# Tuning a nanobody against a bacterial Tudor domain-containing protein

The target is a bacterial Tudor domain-containing protein: MKSLSLAAKAMIMAAACIVPASAMAQEVGDWVLSPWRGSSVFYPGVVESRSGSVITVRFDDGDVETRQADTVVPFDWQAGSRISCAWSDGKWYKATIRSIAADGYTMQIRYDDDGTVENTNTGRCRTR

The starting nanobody, numbered sequentially along its chain: ELQLVESGGGLVQAGGSLTVSCAASGFTFGLYAMGWSRQAPGKERELVAMIRGSNQKFYADTVEGRFTISRDNAKNTLYLQMNSLKPEDTAMYYCVAIDVLKLAILNEEDYYWGQGTQVTVSG

The predicted pose of the binder on its target:
Amino acid sequence: MKSLSLAAKAMIMAAACIVPASAMAQEVGDWVLSPWRGSSVFYPGVVESRSGSVITVRFDDGDVETRQADTVVPFDWQAGSRISCAWSDGKWYKATIRSIAADGYTMQIRYDDDGTVENTNTGRCRTR
Amino acid sequence: ELQLVESGGGLVQAGGSLTVSCAASGFTFGLYAMGWSRQAPGKERELVAMIRGSNQKFYADTVEGRFTISRDNAKNTLYLQMNSLKPEDTAMYYCVAIDVLKLAILNEEDYYWGQGTQVTVSG
């Protein structure tokens, strides 16, 4: 597998190249990872609507927030991704995705500390 | 009203390939997650592939590596390319769609369904 991200240079605000790469991942219907309010961790959600540079994100847990489109990144979780998930006690624990089902939401995860395997969904998980 | 019409099913030998298509109408194509569900005789329905957003694709473990979902937004058409077919892939294949604004947990009652196209893998 090779990377071809020549467009990655467009993330530099000083680049002379007029390539608005930031708009590529934020079409209505796109699945993204987004902060919630001021959070440093990112949560999965879908772009529900867009008006210019402003998007509304509907998070997989049902929350909704309006924010600038350049504050989100494409959803990229896959088997092997390292994330945090909420256990039944309501606390967040480091986990690794074992598989994502065909619906893109349902996941099997393994908690890093004790190896427990759980069936869960993206709405109960966030970036580390 | 949203309509989903499948085509391209048929009889194919084990190890062969087949592409099924789904023509969609009556909605803005990008506002729906779209995919394929299948049901073999006497079995429960199985969601086998879904595409959402620009090009985010997901597959059931039973088909990953063999099936490829894609869509052509200009034609409002969804495709499923099925390679290395096995007799176990014999099923009615349904095009499905769900509004991306529906909350988190997918519920089969919330999907829109086509009429299905039969794929039969012999040998």
């Amino acid at each position: 597998m090779k990377s071809l991200s020549l467009a990655a240079k467009a993330m530099i605000m000083a680049a002379a190249c007029i390539v608005p790469a930031s708009a590529m991942a934020q079409e209505v219907g796109d699945w993204v990872l987004s902060p919630w309010r001021g959070s440093s961790v990112f949560y999965p959600g879908v772009v529900e609507s867009r008006s210019g540079s402003v998007i509304t994100v509907r998070f997989d847990d049902g929350d909704v927030e309006t924010r600038q489109a350049d504050t989100v990144v494409p959803f990229d979780w896959q088997a092997g991704s390292r994330i945090s998930c909420a256990w039944s006690d309501g606390k967040w624990y480091k986990a690794t995705i074992r598989s994502i089902a065909a619906d893109g939401y349902t996941m099997q995860i393994r908690y890093d500390d004790d190896g427990t395997v759980e069936n869960t969904n993206t709405g109960r998980c966030r970036t580390r | 009203e949203l309509q989903l019409v499948e085509s391209g099913g048929g009889l194919v030998q084990a190890g062969g390939s087949l592409t099924v298509s789904c023509a969609a109408s009556g909605f803005t194509f990008g506002l729906y997650a779209m995919g394929w569900s299948r049901q073999a005789p006497g079995k429960e329905r199985e969601l086998v592939a879904m595409i959402r957003g620009s090009n985010q694709k997901f597959y059931a473990d039973t088909v990953e590596g063999r099936f490829t979902i894609s869509r052509d937004n200009a034609k409002n058409t969804l495709y499923l390319q099925m390679n290395s077919l096995k007799p176990e892939d014999t099923a009615m294949y349904y095009c499905v769609a769900i509004d991306v604004l529906k909350l988190a947990i997918l519920n089969e009652e919330d999907y829109y369904w086509g009429q299905g196209t039969q794929v039969t893998v012999s040998g």

All structures and binding outcomes here are computed, and none has been checked by experiment.

## Round 1: Q56V and Y59W

In the binder's CDR2, Q56 rests on target W31 and hydrogen bonds to the backbone of target W31 and F75, while Y59 grazes target I100, A101 and A102. With both swapped, predicted binding is greatly reduced. Neither new residue holds a contact, and the nanobody shifts. Valine cannot replace the amide's hydrogen bonds, a likely cause, though W59 may share the blame. The starting sequence remains the working design.

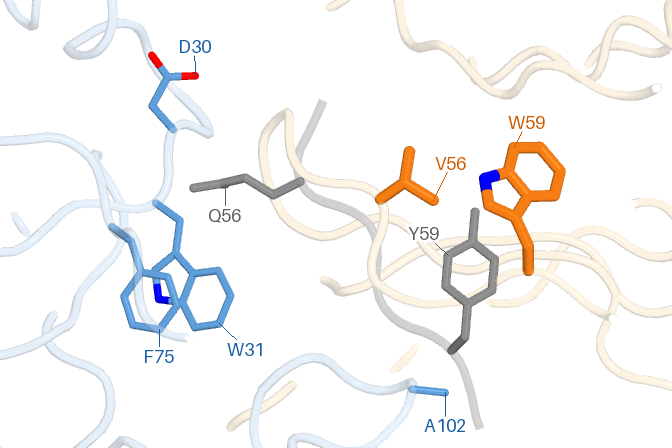
Q56V and Y59W near target D30, W31, F75 and A102, with old side chains gray, new ones orange and target residues blue. The close-ups each come from a single predicted structure, whose polar contacts are dashed; the description keeps to bonds found in a majority of the models.

## Round 2: G30E

Binder G30, in CDR1, brushes target V28 and G29. Predicted binding is unchanged. Glutamate makes the same faint contact, apparently finding no partner for its charge. Binder V100 gains contact with target W31, but the swap is dropped.

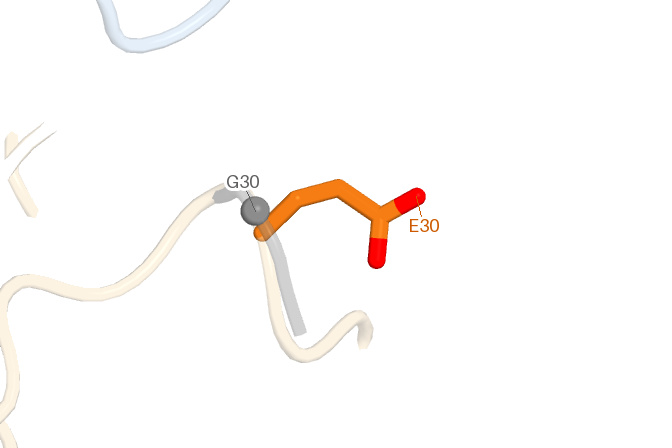
G30E, with no target residue close enough to draw.

## Round 3: G30V and G53S

Both binder glycines sit at the margin, G30 by target V28 and G29, and G53 by target G29 and D30. The pair makes no real difference to predicted binding. V30 has no lasting contact and S53 stays marginal, so the glycines remain.

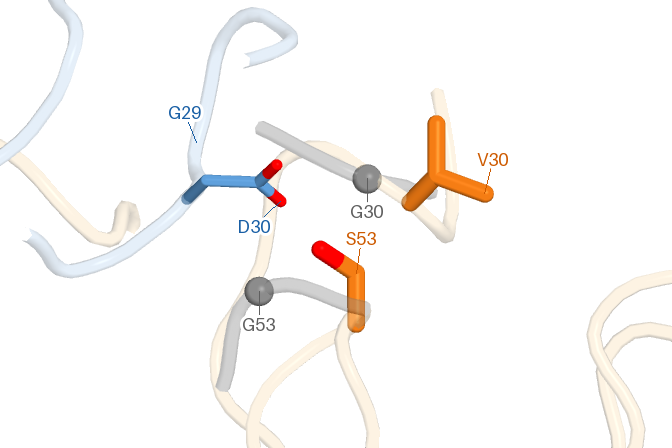
G30V and G53S with target G29 and D30.

## Round 4: R52W and F58Y

In CDR2, R52 lies against target W31, and F58 covers target I100, A102 and G104. These swaps are predicted to impair binding severely, and the nanobody can no longer be placed reliably. Tryptophan may be too bulky, or tyrosine's hydroxyl may suit the largely nonpolar patch poorly.

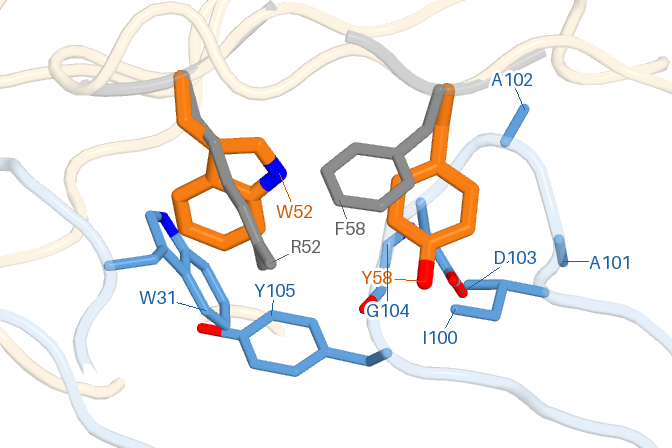
R52W and F58Y laid onto the earlier pose, near target W31 and I100 through Y105.

## Round 5: F58I and Y111R

Binder F58 sits on the target's I100 to G104 stretch, where Y111 of CDR3 just reaches target D103. Predicted binding falls sharply, leaving no trustworthy pose. Branched isoleucine may be a poor substitute for a flat ring, but its effect cannot be separated from the arginine's.

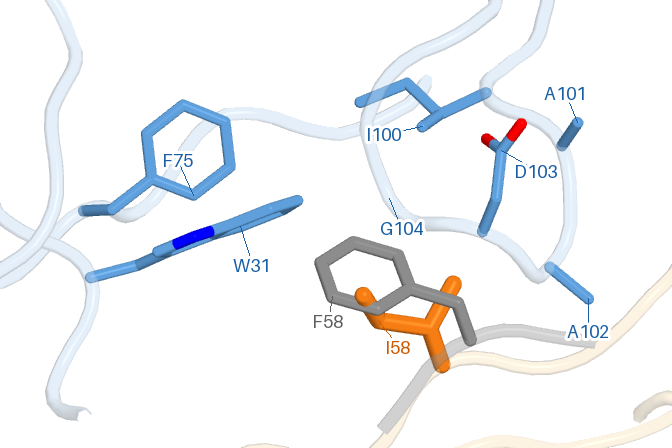
F58I beside target W31, F75 and I100 through G104.

## Round 6: R52F and V100W

Binder R52 contacts target W31, and V100 in CDR3 contacts target V46. Predicted binding is again much reduced, with no dependable complex to inspect. Losing arginine's charge and flexibility could be responsible, as could forcing tryptophan against the target strand.

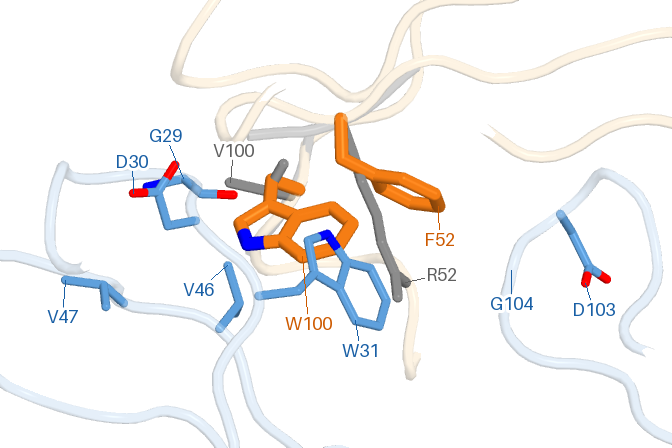
R52F and V100W laid onto the earlier pose, near target W31, V46 and G104.

## Round 7: M50K and S54Y

Binder M50 leans on target D103, while S54 hydrogen bonds to target D30 through both side chain and backbone. The result is a large loss of predicted binding and an uncertain pose. Lysine near aspartate looks attractive, but burying a charge can be costly, and tyrosine may not fit serine's space.

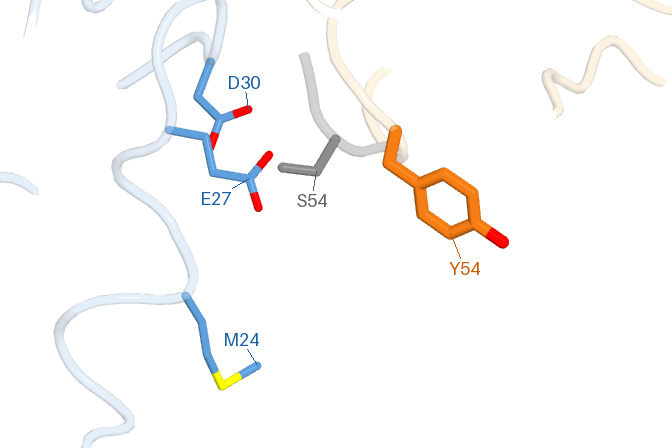
S54Y laid onto the earlier pose, near target M24, E27 and D30.

## Round 8: S54A and L101Y

Binder S54 bonds to target D30, and L101 in CDR3 lies against target E48. Predicted binding holds level, and neither swap is kept. A54 preserves the backbone hydrogen bond, and Y101 still meets E48. The serine hydroxyl seems dispensable, unless the tyrosine masks its loss.

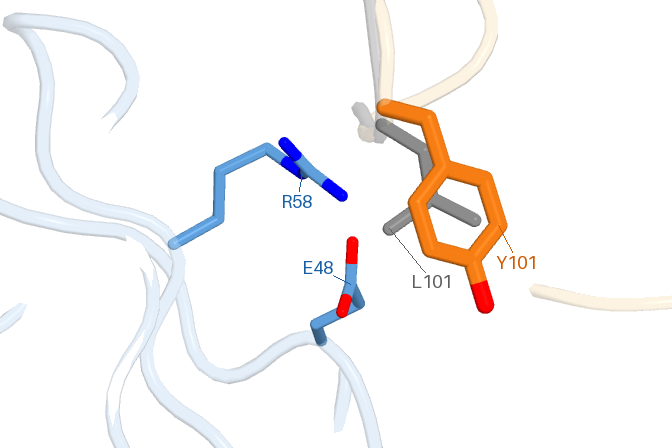
L101Y beside target E48 and R58.

## Round 9: N55T

Binder N55 lies in CDR2 without consistently touching the target. Swapping it leaves predicted binding unchanged. Threonine finds no partner either, which probably explains the indifference, and N55 stays.

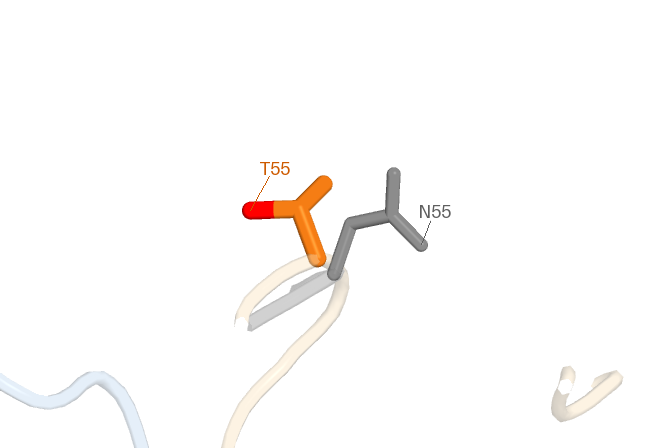
N55T, with no target residue within drawing range.

## Round 10: L101I and I105G

In CDR3, L101 meets target E48, while I105 has no regular partner. Predicted binding stays about the same. I101 reaches target R58 as well as E48, and G105 remains out of contact. The added touch brings no evident net gain, so the working design is still the starting sequence.

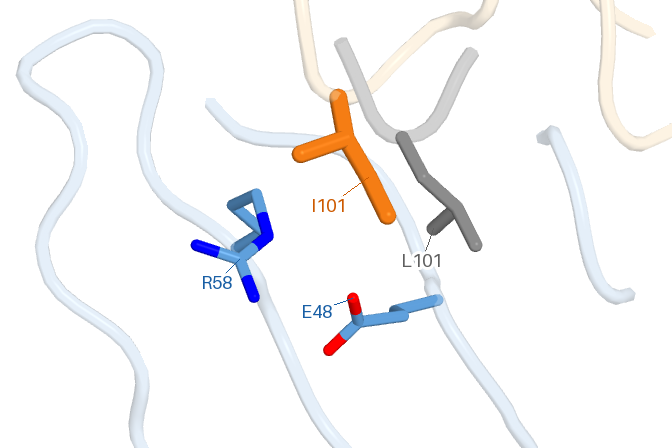
L101I beside target E48 and R58.

## Round 11: Q56N and L103I

Binder Q56 bonds to the backbone of target W31 and F75, whereas L103 in CDR3 makes no stable contact. Predicted binding is improved, and both swaps enter the working design.

N56 lies against both target aromatics and keeps the hydrogen bond to the F75 backbone, while I103 brushes target Y105. Unlike valine, the shorter amide can still hydrogen bond, and it may fit more snugly than glutamine. Either swap could supply the gain.

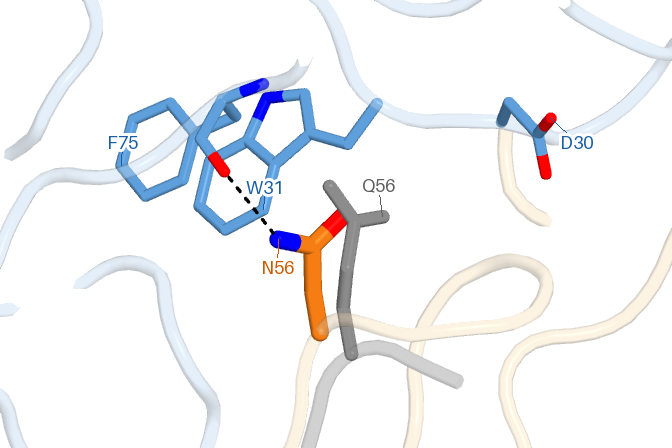
Q56N beside target D30, W31 and F75.

## Round 12: R52K and F58M

In the new working design, binder R52 rests on target W31 and bonds to the backbone of target G104. Binder F58 touches target W31, F75, I100, A102 and G104. Together the swaps are predicted to impair binding heavily.

K52 still meets W31 but bonds to the backbone of target D103 instead, and M58 loses W31 and F75. Keeping a positive charge and a hydrophobic side chain is apparently not enough, which suggests that shape matters.

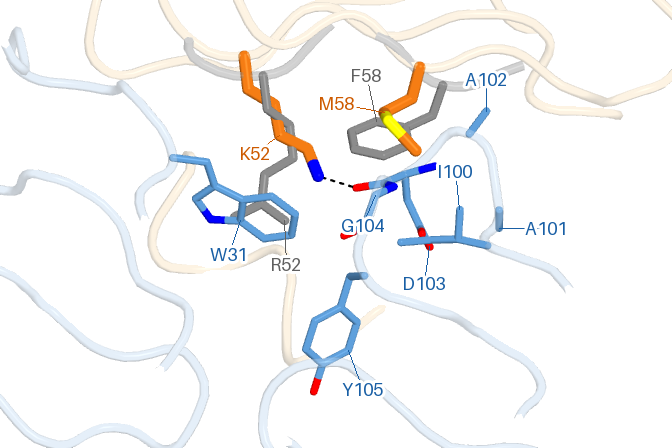
R52K and F58M near target W31 and I100 through Y105.

## Round 13: F58M

This time binder F58, which spans the target's aromatic pair and its I100 to G104 stretch, changes alone. Predicted binding is reduced, though less than with R52K alongside.

M58 keeps target I100, A102 and G104 but loses W31 and F75, and binder N56 loses its hydrogen bond to F75. New contacts from binder R52 to the target D103 backbone and binder I103 to target W31 do not compensate. The ring probably bridges surfaces that methionine cannot, and the milder loss implies that lysine at 52 carries its own cost.

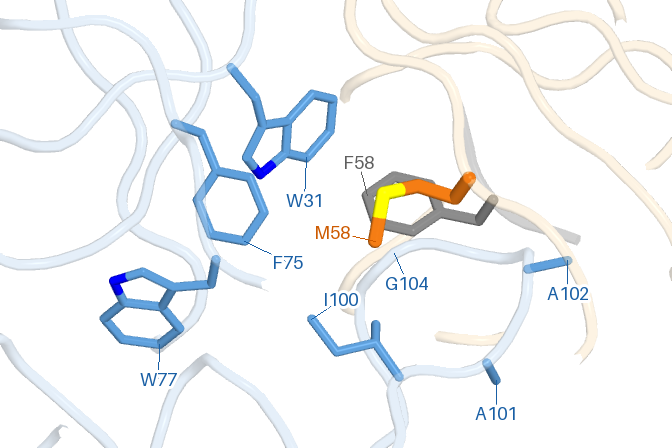
F58M among target W31, F75, W77, I100, A102 and G104.

## Round 14: G30R and L101F

Binder G30 skims target V28 and G29, and L101 now lies against target E48 and R58. These swaps are predicted to improve binding, and both join the working design.

R30 forms a salt bridge with target E27 and a hydrogen bond to the V28 backbone. F101 covers target V46 as well as E48 and R58, although binder S54 loses its backbone bond to target D30. Arginine offers a complementary charge that glutamate and valine lack, and phenylalanine offers a broad nonpolar face. Either or both may explain the gain.

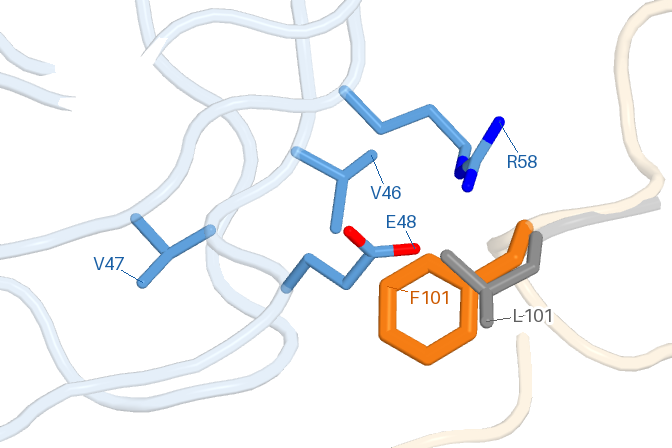
L101F beside target V46, V47, E48 and R58.

## Round 15: Y59R

Binder Y59 has only a glancing contact with target A102. Predicted binding is unaffected. Arginine is just as peripheral, suggesting that this side chain contributes little, and Y59 stays.

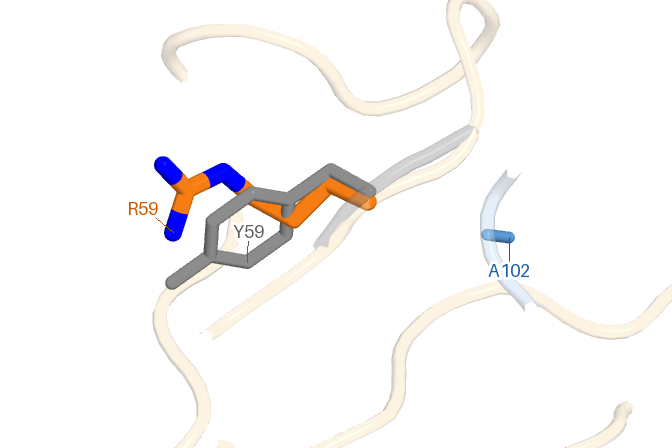
Y59R beside target A102.

## Round 16: V100L and F101Y

Binder V100 and F101 share target V46, with F101 also covering target E48 and R58. Predicted binding is reduced, so both swaps are discarded.

L100 adds contact with target G29, but Y101 loses V46, and binder R30 loses its salt bridge to target E27. The larger leucine may push its neighbour off V46, or the hydroxyl may reposition the ring.

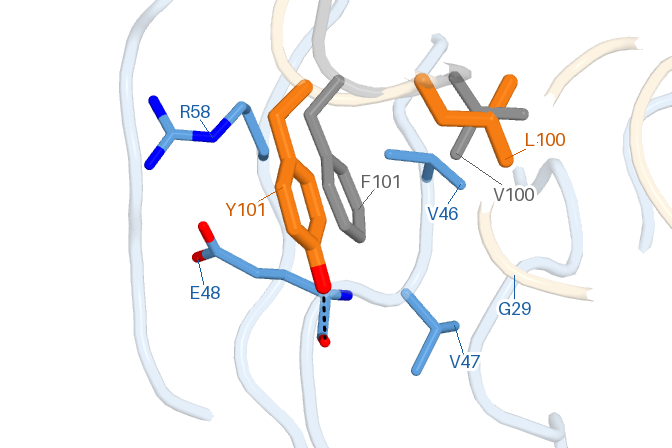
V100L and F101Y near target G29, V46, E48 and R58.

## Round 17: R52S and G53R

Binder R52 now lies against target W31 and G104, bonds to the G104 backbone and forms a salt bridge with target D60. Binder G53 skirts target G29 and D30. Predicted binding drops steeply, and no convincing pose emerges. Serine is presumably too short for those interactions, and an arginine one position along may crowd the target instead of restoring them.

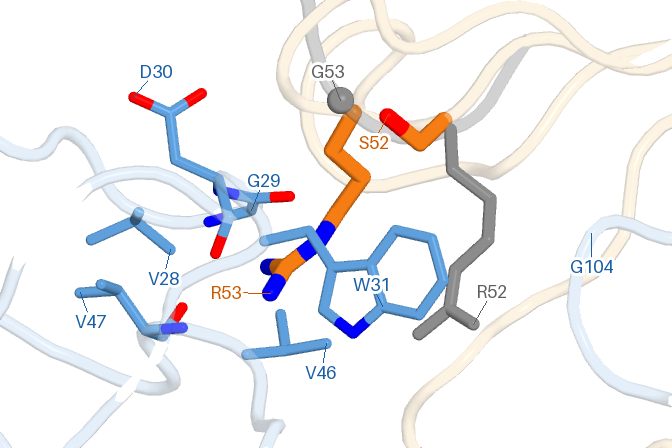
R52S and G53R laid onto the earlier pose, near target G29, D30, W31 and G104.

## Round 18: V100A

Binder V100 sits against target V46. With alanine there, predicted binding is improved, and the swap is kept. A100 only grazes V46, so the contacts alone do not explain the gain. A smaller residue may let CDR3 settle more comfortably, consistent with the losses in the pairs containing leucine or tryptophan here.

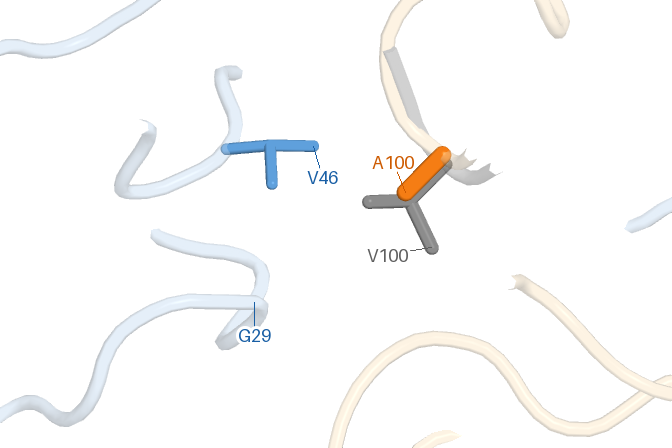
V100A beside target G29 and V46.

## What the predictions favor

The best design carries G30R, Q56N, V100A, L101F and L103I, and its predicted binding is greatly improved over the start: ELQLVESGGGLVQAGGSLTVSCAASGFTFRLYAMGWSRQAPGKERELVAMIRGSNNKFYADTVEGRFTISRDNAKNTLYLQMNSLKPEDTAMYYCVAIDAFKIAILNEEDYYWGQGTQVTVSG

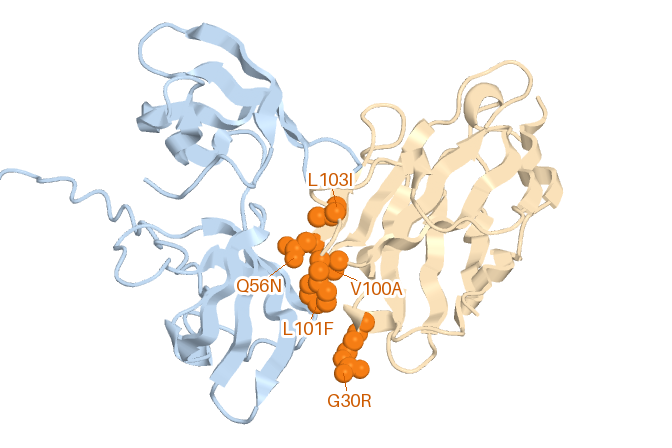
The final complex, with the target pale blue, the binder pale orange and side chains that differ from the start as orange spheres.

CDR2 carries much of this confidently modelled interface. The predictions favor arginine at 52, reaching target W31, D60 and G104, and phenylalanine at 58, bridging target W31 and the patch around I100 and A102. At 56 they favor an amide that can bond to the target F75 backbone. Around this core, binder S54 bonds to target D30, L31 meets target V28, and L47 and M50 lean on the target loop at D103.

In CDR3, the favored combination is a small residue at 100 beside phenylalanine at 101, which covers target V46, E48 and R58. Binder I103 and A104 add nonpolar contact with target Y105. The case for arginine at binder position 30 is less certain, since it is never tested alone and its salt bridge is not among the final contacts.

The predictions argue against replacing binder R52 or F58. From paired swaps only, they also discourage bulk at 54 or 100, lysine at 50 and valine at 56. The single swaps at peripheral positions 55 and 59 offer no predicted benefit.